User: How can an antibody grip a surface that is greasy in the middle and polar around the rim? This site on DsrH, a sulfur relay protein from Thalassotalea, sets that problem: leucine, isoleucine, alanine and tryptophan side chains lie beside glutamine, aspartate and glutamate, and nearby loops expose backbone that wants hydrogen-bond partners.
Target: MSTLHLIRGSALNNNFDHYQSLVSVDDDVILMDDGCYNVNILWLATLSTNRIFVVTEHMQARGLTVPEGVMEITAKQLPKQLFKHTNNITWT
Starting antibody, VH and VL: VH: QVQLVQSGAEVKKPGSSVKVSCKASGGTFDDNAIGWVRQAPGQGLEWVGSVFPLFDRTNYARKFQGRVTITADKSSNIAYMELTSLRFEDTAVYYCARNLIPSGHYKNDPSDLYEAVWGQGTTVTVSS VL: QSALTQPPSASGSPGQSVTISCTGTYNDGVRLVSISWYQQHAGKVPKLMIFEVKHRASGVPDRFSGSKSGNTASLTVSGLQAEDEADYYCSSLALNKREIVFGGGTKLTVL

Model: The binder has to cover the greasy part with apolar side chains and still satisfy the polar groups around it. Everything here, structures and verdicts alike, is computed from modelled interfaces; nothing has been measured at the bench. Residues are numbered sequentially along each chain.

User: Start with a four-mutation variant, VH L54D + VH F55R + VL S34R + VL N96L. What does it do?

Model: In the start, VH Leu54 rests against the target's Ala11, and VH Phe55 covers Ala11, Gln20 and Trp43. The backbone of VL Ser34 hydrogen-bonds to Glu68, and VL Asn96 hydrogen-bonds to Asn50. The variant is predicted to diminish binding, so the start remains the current lead. No reliable pose emerges, so there are no new contacts to read. Placing two charged side chains against an apolar patch may contribute, but four mutations came together and none can be singled out.

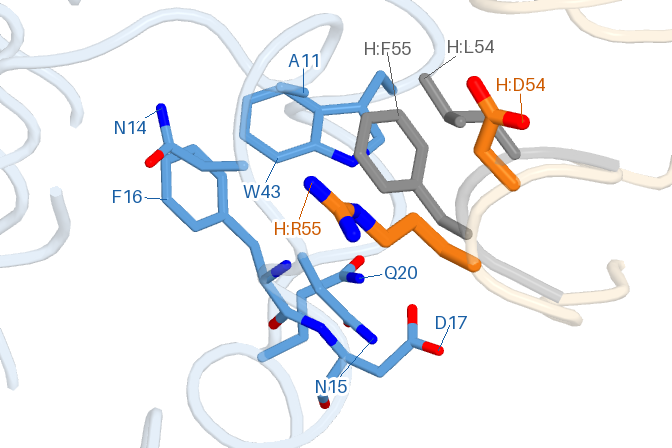
VH L54D and F55R, with old side chains in gray, new ones in orange and target residues, including Ala11, Gln20 and Trp43, in blue. These views use one predicted model apiece and draw its polar contacts as dashes; the discussion ignores those that don't recur across predictions.

User: Next, VH F52E + VL S34R + VL E52N + VL R98S on the current lead?

Model: VH Phe52 lies on the target's Leu42, Trp43 and Thr46, while VL Glu52 only grazes Thr65 and Pro67. VL Ser34 makes its backbone bond to Glu68. The side chain of VL Arg98 hydrogen-bonds to the backbone of Ala45, Leu47 and Ser48. Binding is again predicted to drop, and the lead stays put. The model gives no dependable pose. One plausible factor is that serine is too short to replace arginine's reach, though the other three mutations could matter as much.

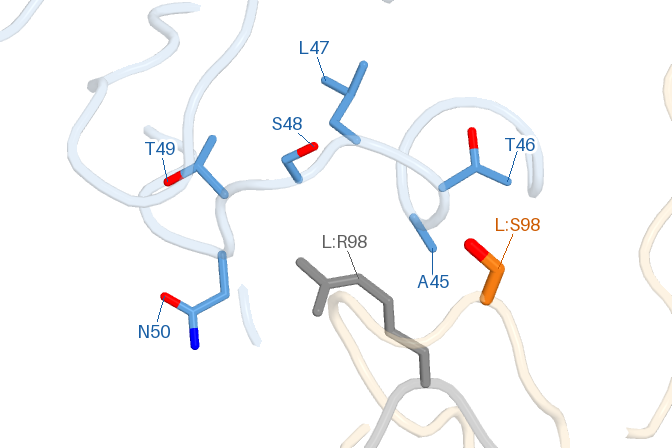
VL R98S beside the target's Ala45, Thr46, Leu47 and Ser48.

User: What about a single, conservative mutation, VL L32I?

Model: VL Leu32 has only a slight contact with the target's Glu68. Even so, the prediction is that this variant diminishes binding, and leucine is kept. No trustworthy pose comes with it, and the contacts don't explain the loss: the two side chains are equally greasy and alike in size.

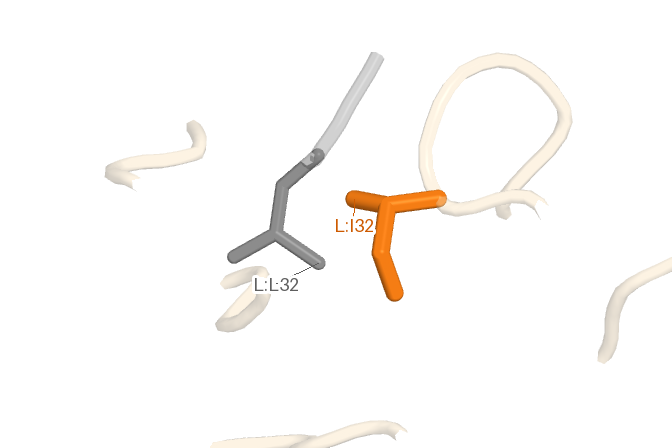
VL L32I, with no target residue close enough to be drawn.

User: Now VH D31L + VH Y106N?

Model: VH Asp31 sits against the target's Leu12, and VH Tyr106 against Tyr37 and Leu64. Together the two mutations are predicted to boost binding, and both carry forward in a new current lead. Leu31 now reaches Ala11, Leu12 and Tyr37, while Asn106 keeps only Leu64. Elsewhere, the backbones of VH Phe55 and His105 gain hydrogen bonds to Gln20 and Thr65, but VL Asn96 loses its bond to Asn50 and VL Arg98 its bond to Ser48. A greasy side chain plausibly suits this apolar spot better than a charged one, though the pair was not tested separately.

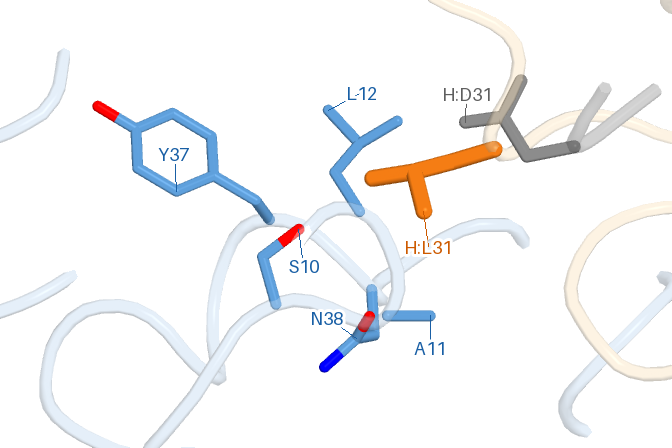
VH D31L beside the target's Ala11, Leu12 and Tyr37.

User: On that lead, what does VH G104L do?

Model: VH Gly104 has no side chain to offer and just brushes the target's Val39, Leu64, Thr65 and Pro67. Replacing it is predicted to diminish binding sharply, so glycine stays. The variant yields no reliable pose. Since this is a lone mutation, the likely reason is size: leucine adds bulk where the chain already runs close to the target.

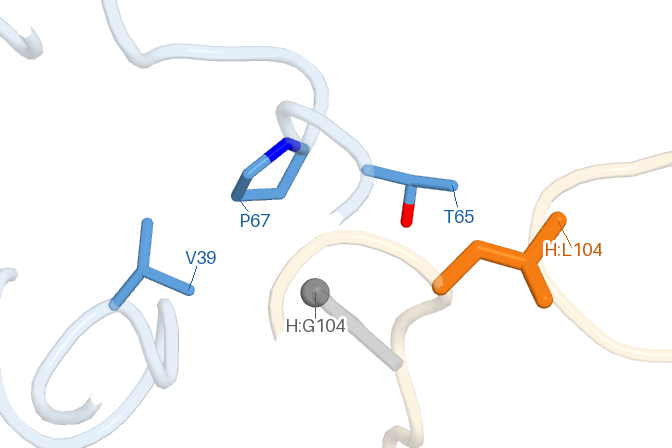
VH G104L near the target's Val39, Thr65 and Pro67.

User: And VH F29G + VH L31E + VH N106A + VL R98Y?

Model: VH Phe29 has no steady contact. VH Leu31 covers the target's Ala11, Leu12 and Tyr37, VH Asn106 touches Leu64, and VL Arg98 bonds to the backbone of Ala45 and Leu47 while lying on Ala45 and Thr46. The predicted loss of binding is large, and none of the four is adopted. With no dependable pose, the reading stays tentative: glutamate returns a negative charge to the apolar spot that Leu31 fills, but the damage can't be divided among the four.

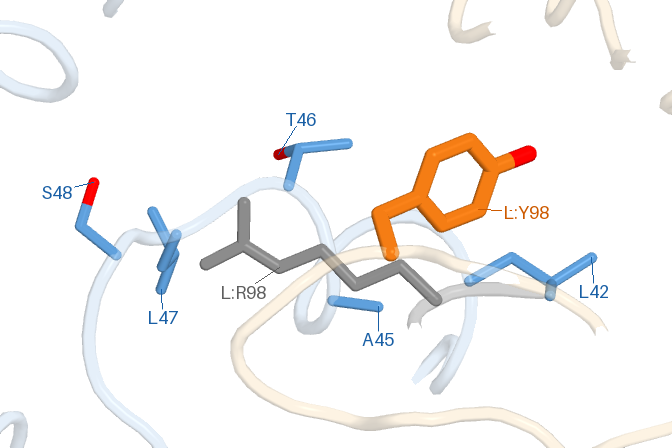
VL R98Y beside the target's Ala45, Thr46, Leu47 and Ser48.

User: What if only VH H105N changes?

Model: VH His105 is busy. It pairs backbone to backbone with the target's Thr65, makes further hydrogen bonds to that residue through its backbone and its side chain, and rests against it. Asparagine here is predicted to cut binding steeply, so histidine remains. The pose is not reliable enough to show which bonds go. Asparagine is smaller and lacks a ring, so it probably covers Thr65 less well.

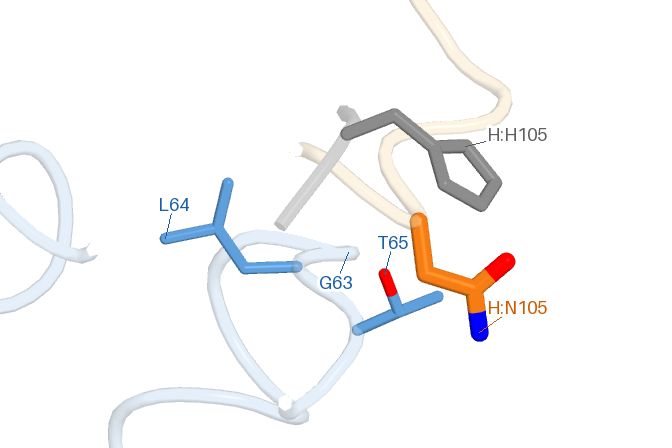
VH H105N beside the target's Gly63, Leu64 and Thr65.

User: VL L32I returns, now with VL L95Y. How does that variant do?

Model: VL Leu32 still only skims Glu68, whereas VL Leu95 lies on the target's Ile41 and Ala45. A large fall in binding is predicted, and the current lead is unchanged. Again there is no pose to trust. Tyrosine is bulkier than leucine and carries a polar hydroxyl, which may fit poorly against these apolar residues, but the isoleucine came along too.

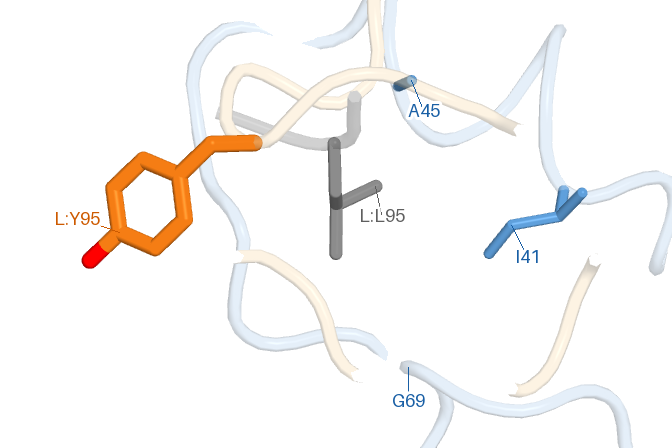
VL L95Y near the target's Ile41, Ala45 and Gly69.

User: Next, VH S50R + VH F52Q?

Model: VH Ser50 has no steady contact with the target; VH Phe52 covers Leu42 and Trp43. This pair, too, is predicted to weaken binding greatly, and neither mutation is kept. No confident model exists for the variant. Glutamine gives up an aromatic, apolar surface for a polar one, a likely cost beside leucine and tryptophan, although the large, charged Arg50 may share the blame.

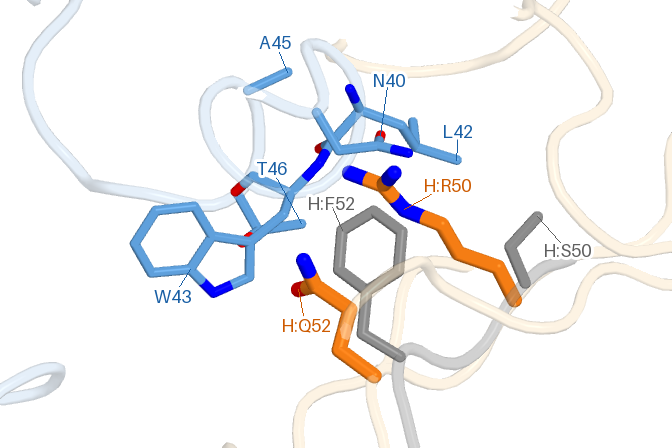
VH S50R and F52Q near the target's Leu42, Trp43 and Thr46.

User: And VH N108I alone?

Model: The side chain of VH Asn108 hydrogen-bonds to the backbone of the target's Arg62. Isoleucine is predicted to diminish binding, so asparagine stays. This time the pose can be read: Ile108 finds no steady contact, and His105 loses its hydrogen bonds to Thr65. An isoleucine side chain cannot hydrogen-bond, which probably explains at least the loss at Arg62.

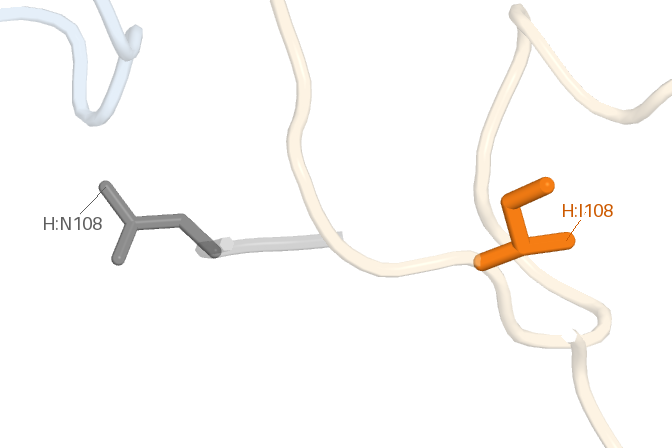
VH N108I, with no target residue close enough to be drawn.

User: What about VL E52Y + VL R98L?

Model: VL Glu52 touches the target's Thr65 and Pro67 only lightly. VL Arg98 bonds to the backbone of Ala45 and Leu47 and lies along Ala45 and Thr46. Predicted binding falls far below that of the current lead, which stands. The pose is unreliable, but a leucine side chain cannot make arginine's hydrogen bonds, and that may be part of the cost.

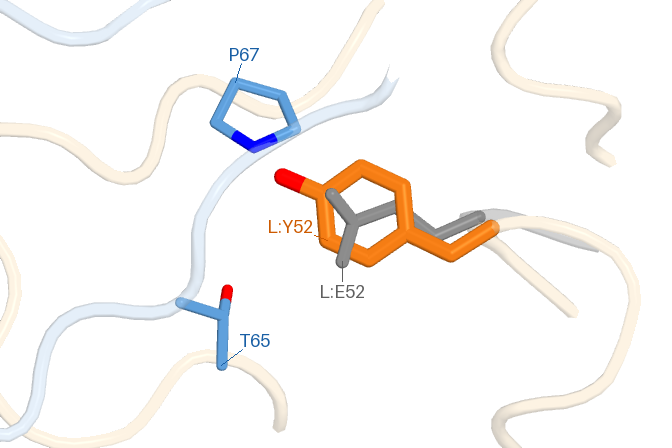
VL E52Y beside the target's Thr65 and Pro67.

User: Now a small one, VH D56N?

Model: VH Asp56 makes no steady contact. Changing it to asparagine is predicted to boost binding, and N56 joins the current lead. The new side chain makes a light contact with the target's Asp17. Removing a negative charge near an aspartate probably eases repulsion.

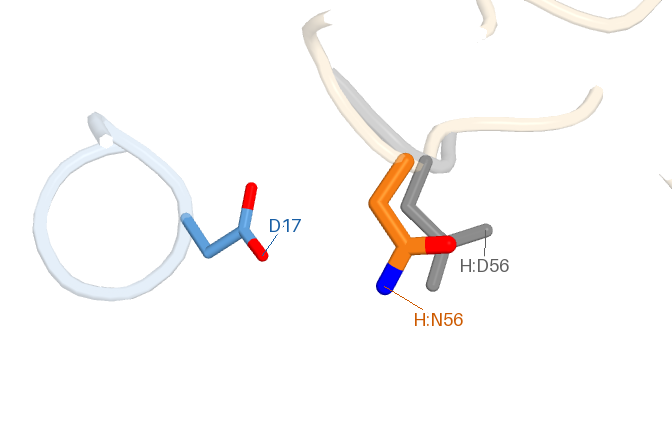
VH D56N beside the target's Asp17.

User: On top of that, VH N59P + VH H105Y + VH E115K + VL K97L?

Model: VH Asn59 touches the target's Thr46, and VH His105 holds Thr65 as before; VH Glu115 and VL Lys97 have no steady contact. Here binding is predicted to improve greatly, and all four mutations carry forward. Pro59 reaches Leu42 as well as Thr46. Tyr105 keeps its backbone bonds to Thr65 and its contact there, losing only the side-chain bond. Lys115 and Leu97 still touch nothing steadily. Nearby, VH Asn56 now hydrogen-bonds to Asp17 and VH Arg57 to the Thr46 side chain, while VH Asn32 loses its bond to Asn40 and Phe55 its contact with Gln20. Extra apolar contact from Pro59 may help, but no single mutation earns the credit.

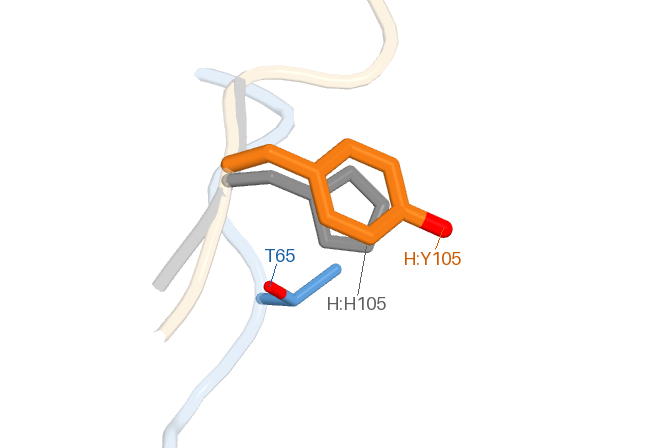
VH H105Y beside the target's Thr65.

User: Then VH L31I + VH P59N + VL D28P + VL A94D?

Model: VH Leu31 covers the target's Ala11, Leu12 and Tyr37, and VH Pro59 covers Leu42 and Thr46. VL Asp28 and Ala94 have no steady contact. The variant is predicted to bind far less well, so the current lead holds. Ile31 touches only Asn38, Asn59 merely grazes Thr46, and the two VL newcomers touch nothing steadily. Phe55 regains Gln20, but Phe52 loses Asn40. The shrinking apolar contact at positions 31 and 59 fits the loss, without showing which matters more.

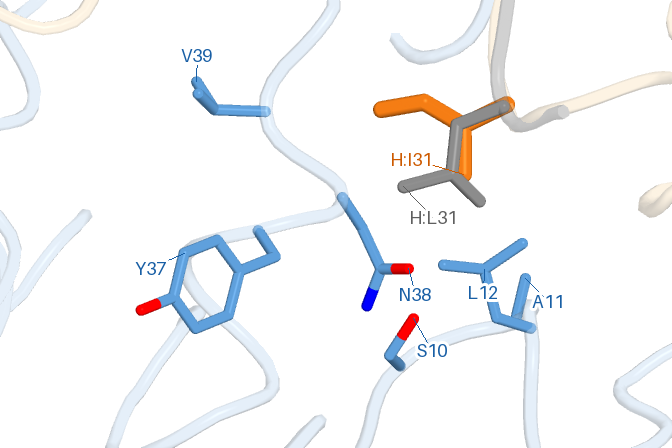
VH L31I near the target's Ala11, Leu12, Tyr37 and Asn38.

User: And VL L32I once more, with VL A57P?

Model: VL Leu32 has its usual faint contact with Glu68, and VL Ala57 has none. Predicted binding is essentially unchanged, and the current lead is retained without either mutation. Ile32 touches Glu68 as lightly as leucine did, and Pro57 stays clear of the target, so little difference is to be expected.

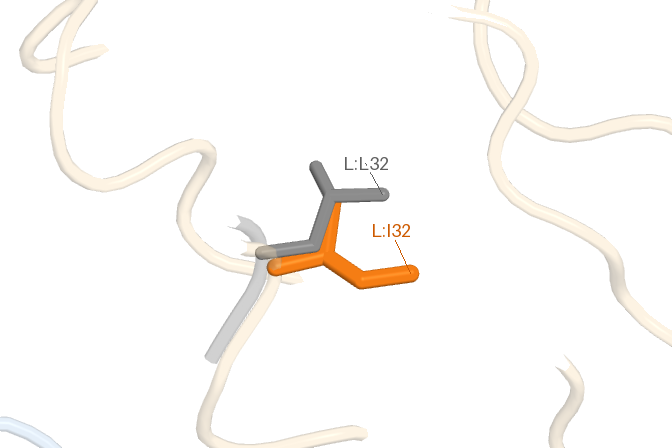
VL L32I, with no target residue close enough to be drawn.

User: So which design finishes in front?

Model: The one carrying VH D31L, D56N, N59P, H105Y, Y106N and E115K with VL K97L. It is predicted to bind far better than the start, and its modelled interface is confident.
Final design, VH and VL: VH: QVQLVQSGAEVKKPGSSVKVSCKASGGTFDLNAIGWVRQAPGQGLEWVGSVFPLFNRTPYARKFQGRVTITADKSSNIAYMELTSLRFEDTAVYYCARNLIPSGYNKNDPSDLYKAVWGQGTTVTVSS VL: QSALTQPPSASGSPGQSVTISCTGTYNDGVRLVSISWYQQHAGKVPKLMIFEVKHRASGVPDRFSGSKSGNTASLTVSGLQAEDEADYYCSSLALNLREIVFGGGTKLTVL

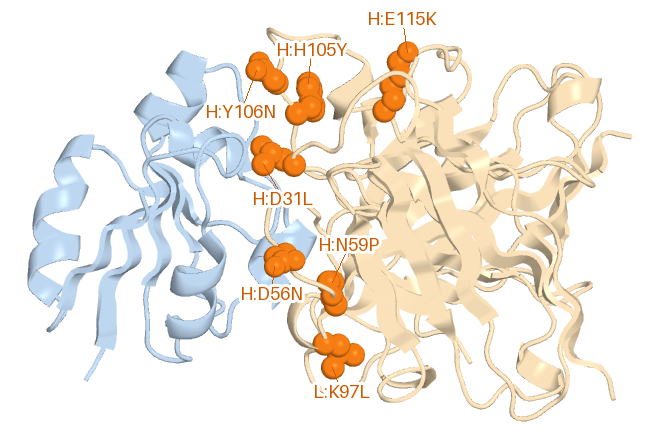
The whole final complex, target in pale blue and binder in pale orange, with side chains that differ from the start as orange spheres.

User: What does this target want from a binder, then?

Model: In the heavy chain, the predictions favor apolar side chains over the greasy centre: Leu31, Phe52, Leu54 and Phe55, with Pro59 alongside. Charged or polar replacements at 31, 52, 54 and 55 all appear in losing variants, though always in company. Even isoleucine at 31 loses contacts.

Around the rim, needs are more specific. Near the target's Asp17, VH position 56 favors neutral asparagine over aspartate, a result seen in isolation. At Thr65, VH 105 favors a ring that keeps the backbone bonds: histidine serves, tyrosine sits in the best design, and asparagine alone is costly. VH Gly104 should stay small, and VH Asn108 should keep its hydrogen-bonding side chain.

In the light chain, Arg98 reaches the target's backbone near Ala45; serine, tyrosine and leucine there all coincide with losses, never alone. Leu95 is best left apolar and no bulkier. VL 32 remains uncertain, since isoleucine looks harmful by itself on the start but neutral beside A57P in the final design.

Avoid, then, charge on the greasy patch, bulk at Gly104, and the loss of side chains that bond to exposed backbone. These are computed preferences, and whether any of these designs truly binds is unknown.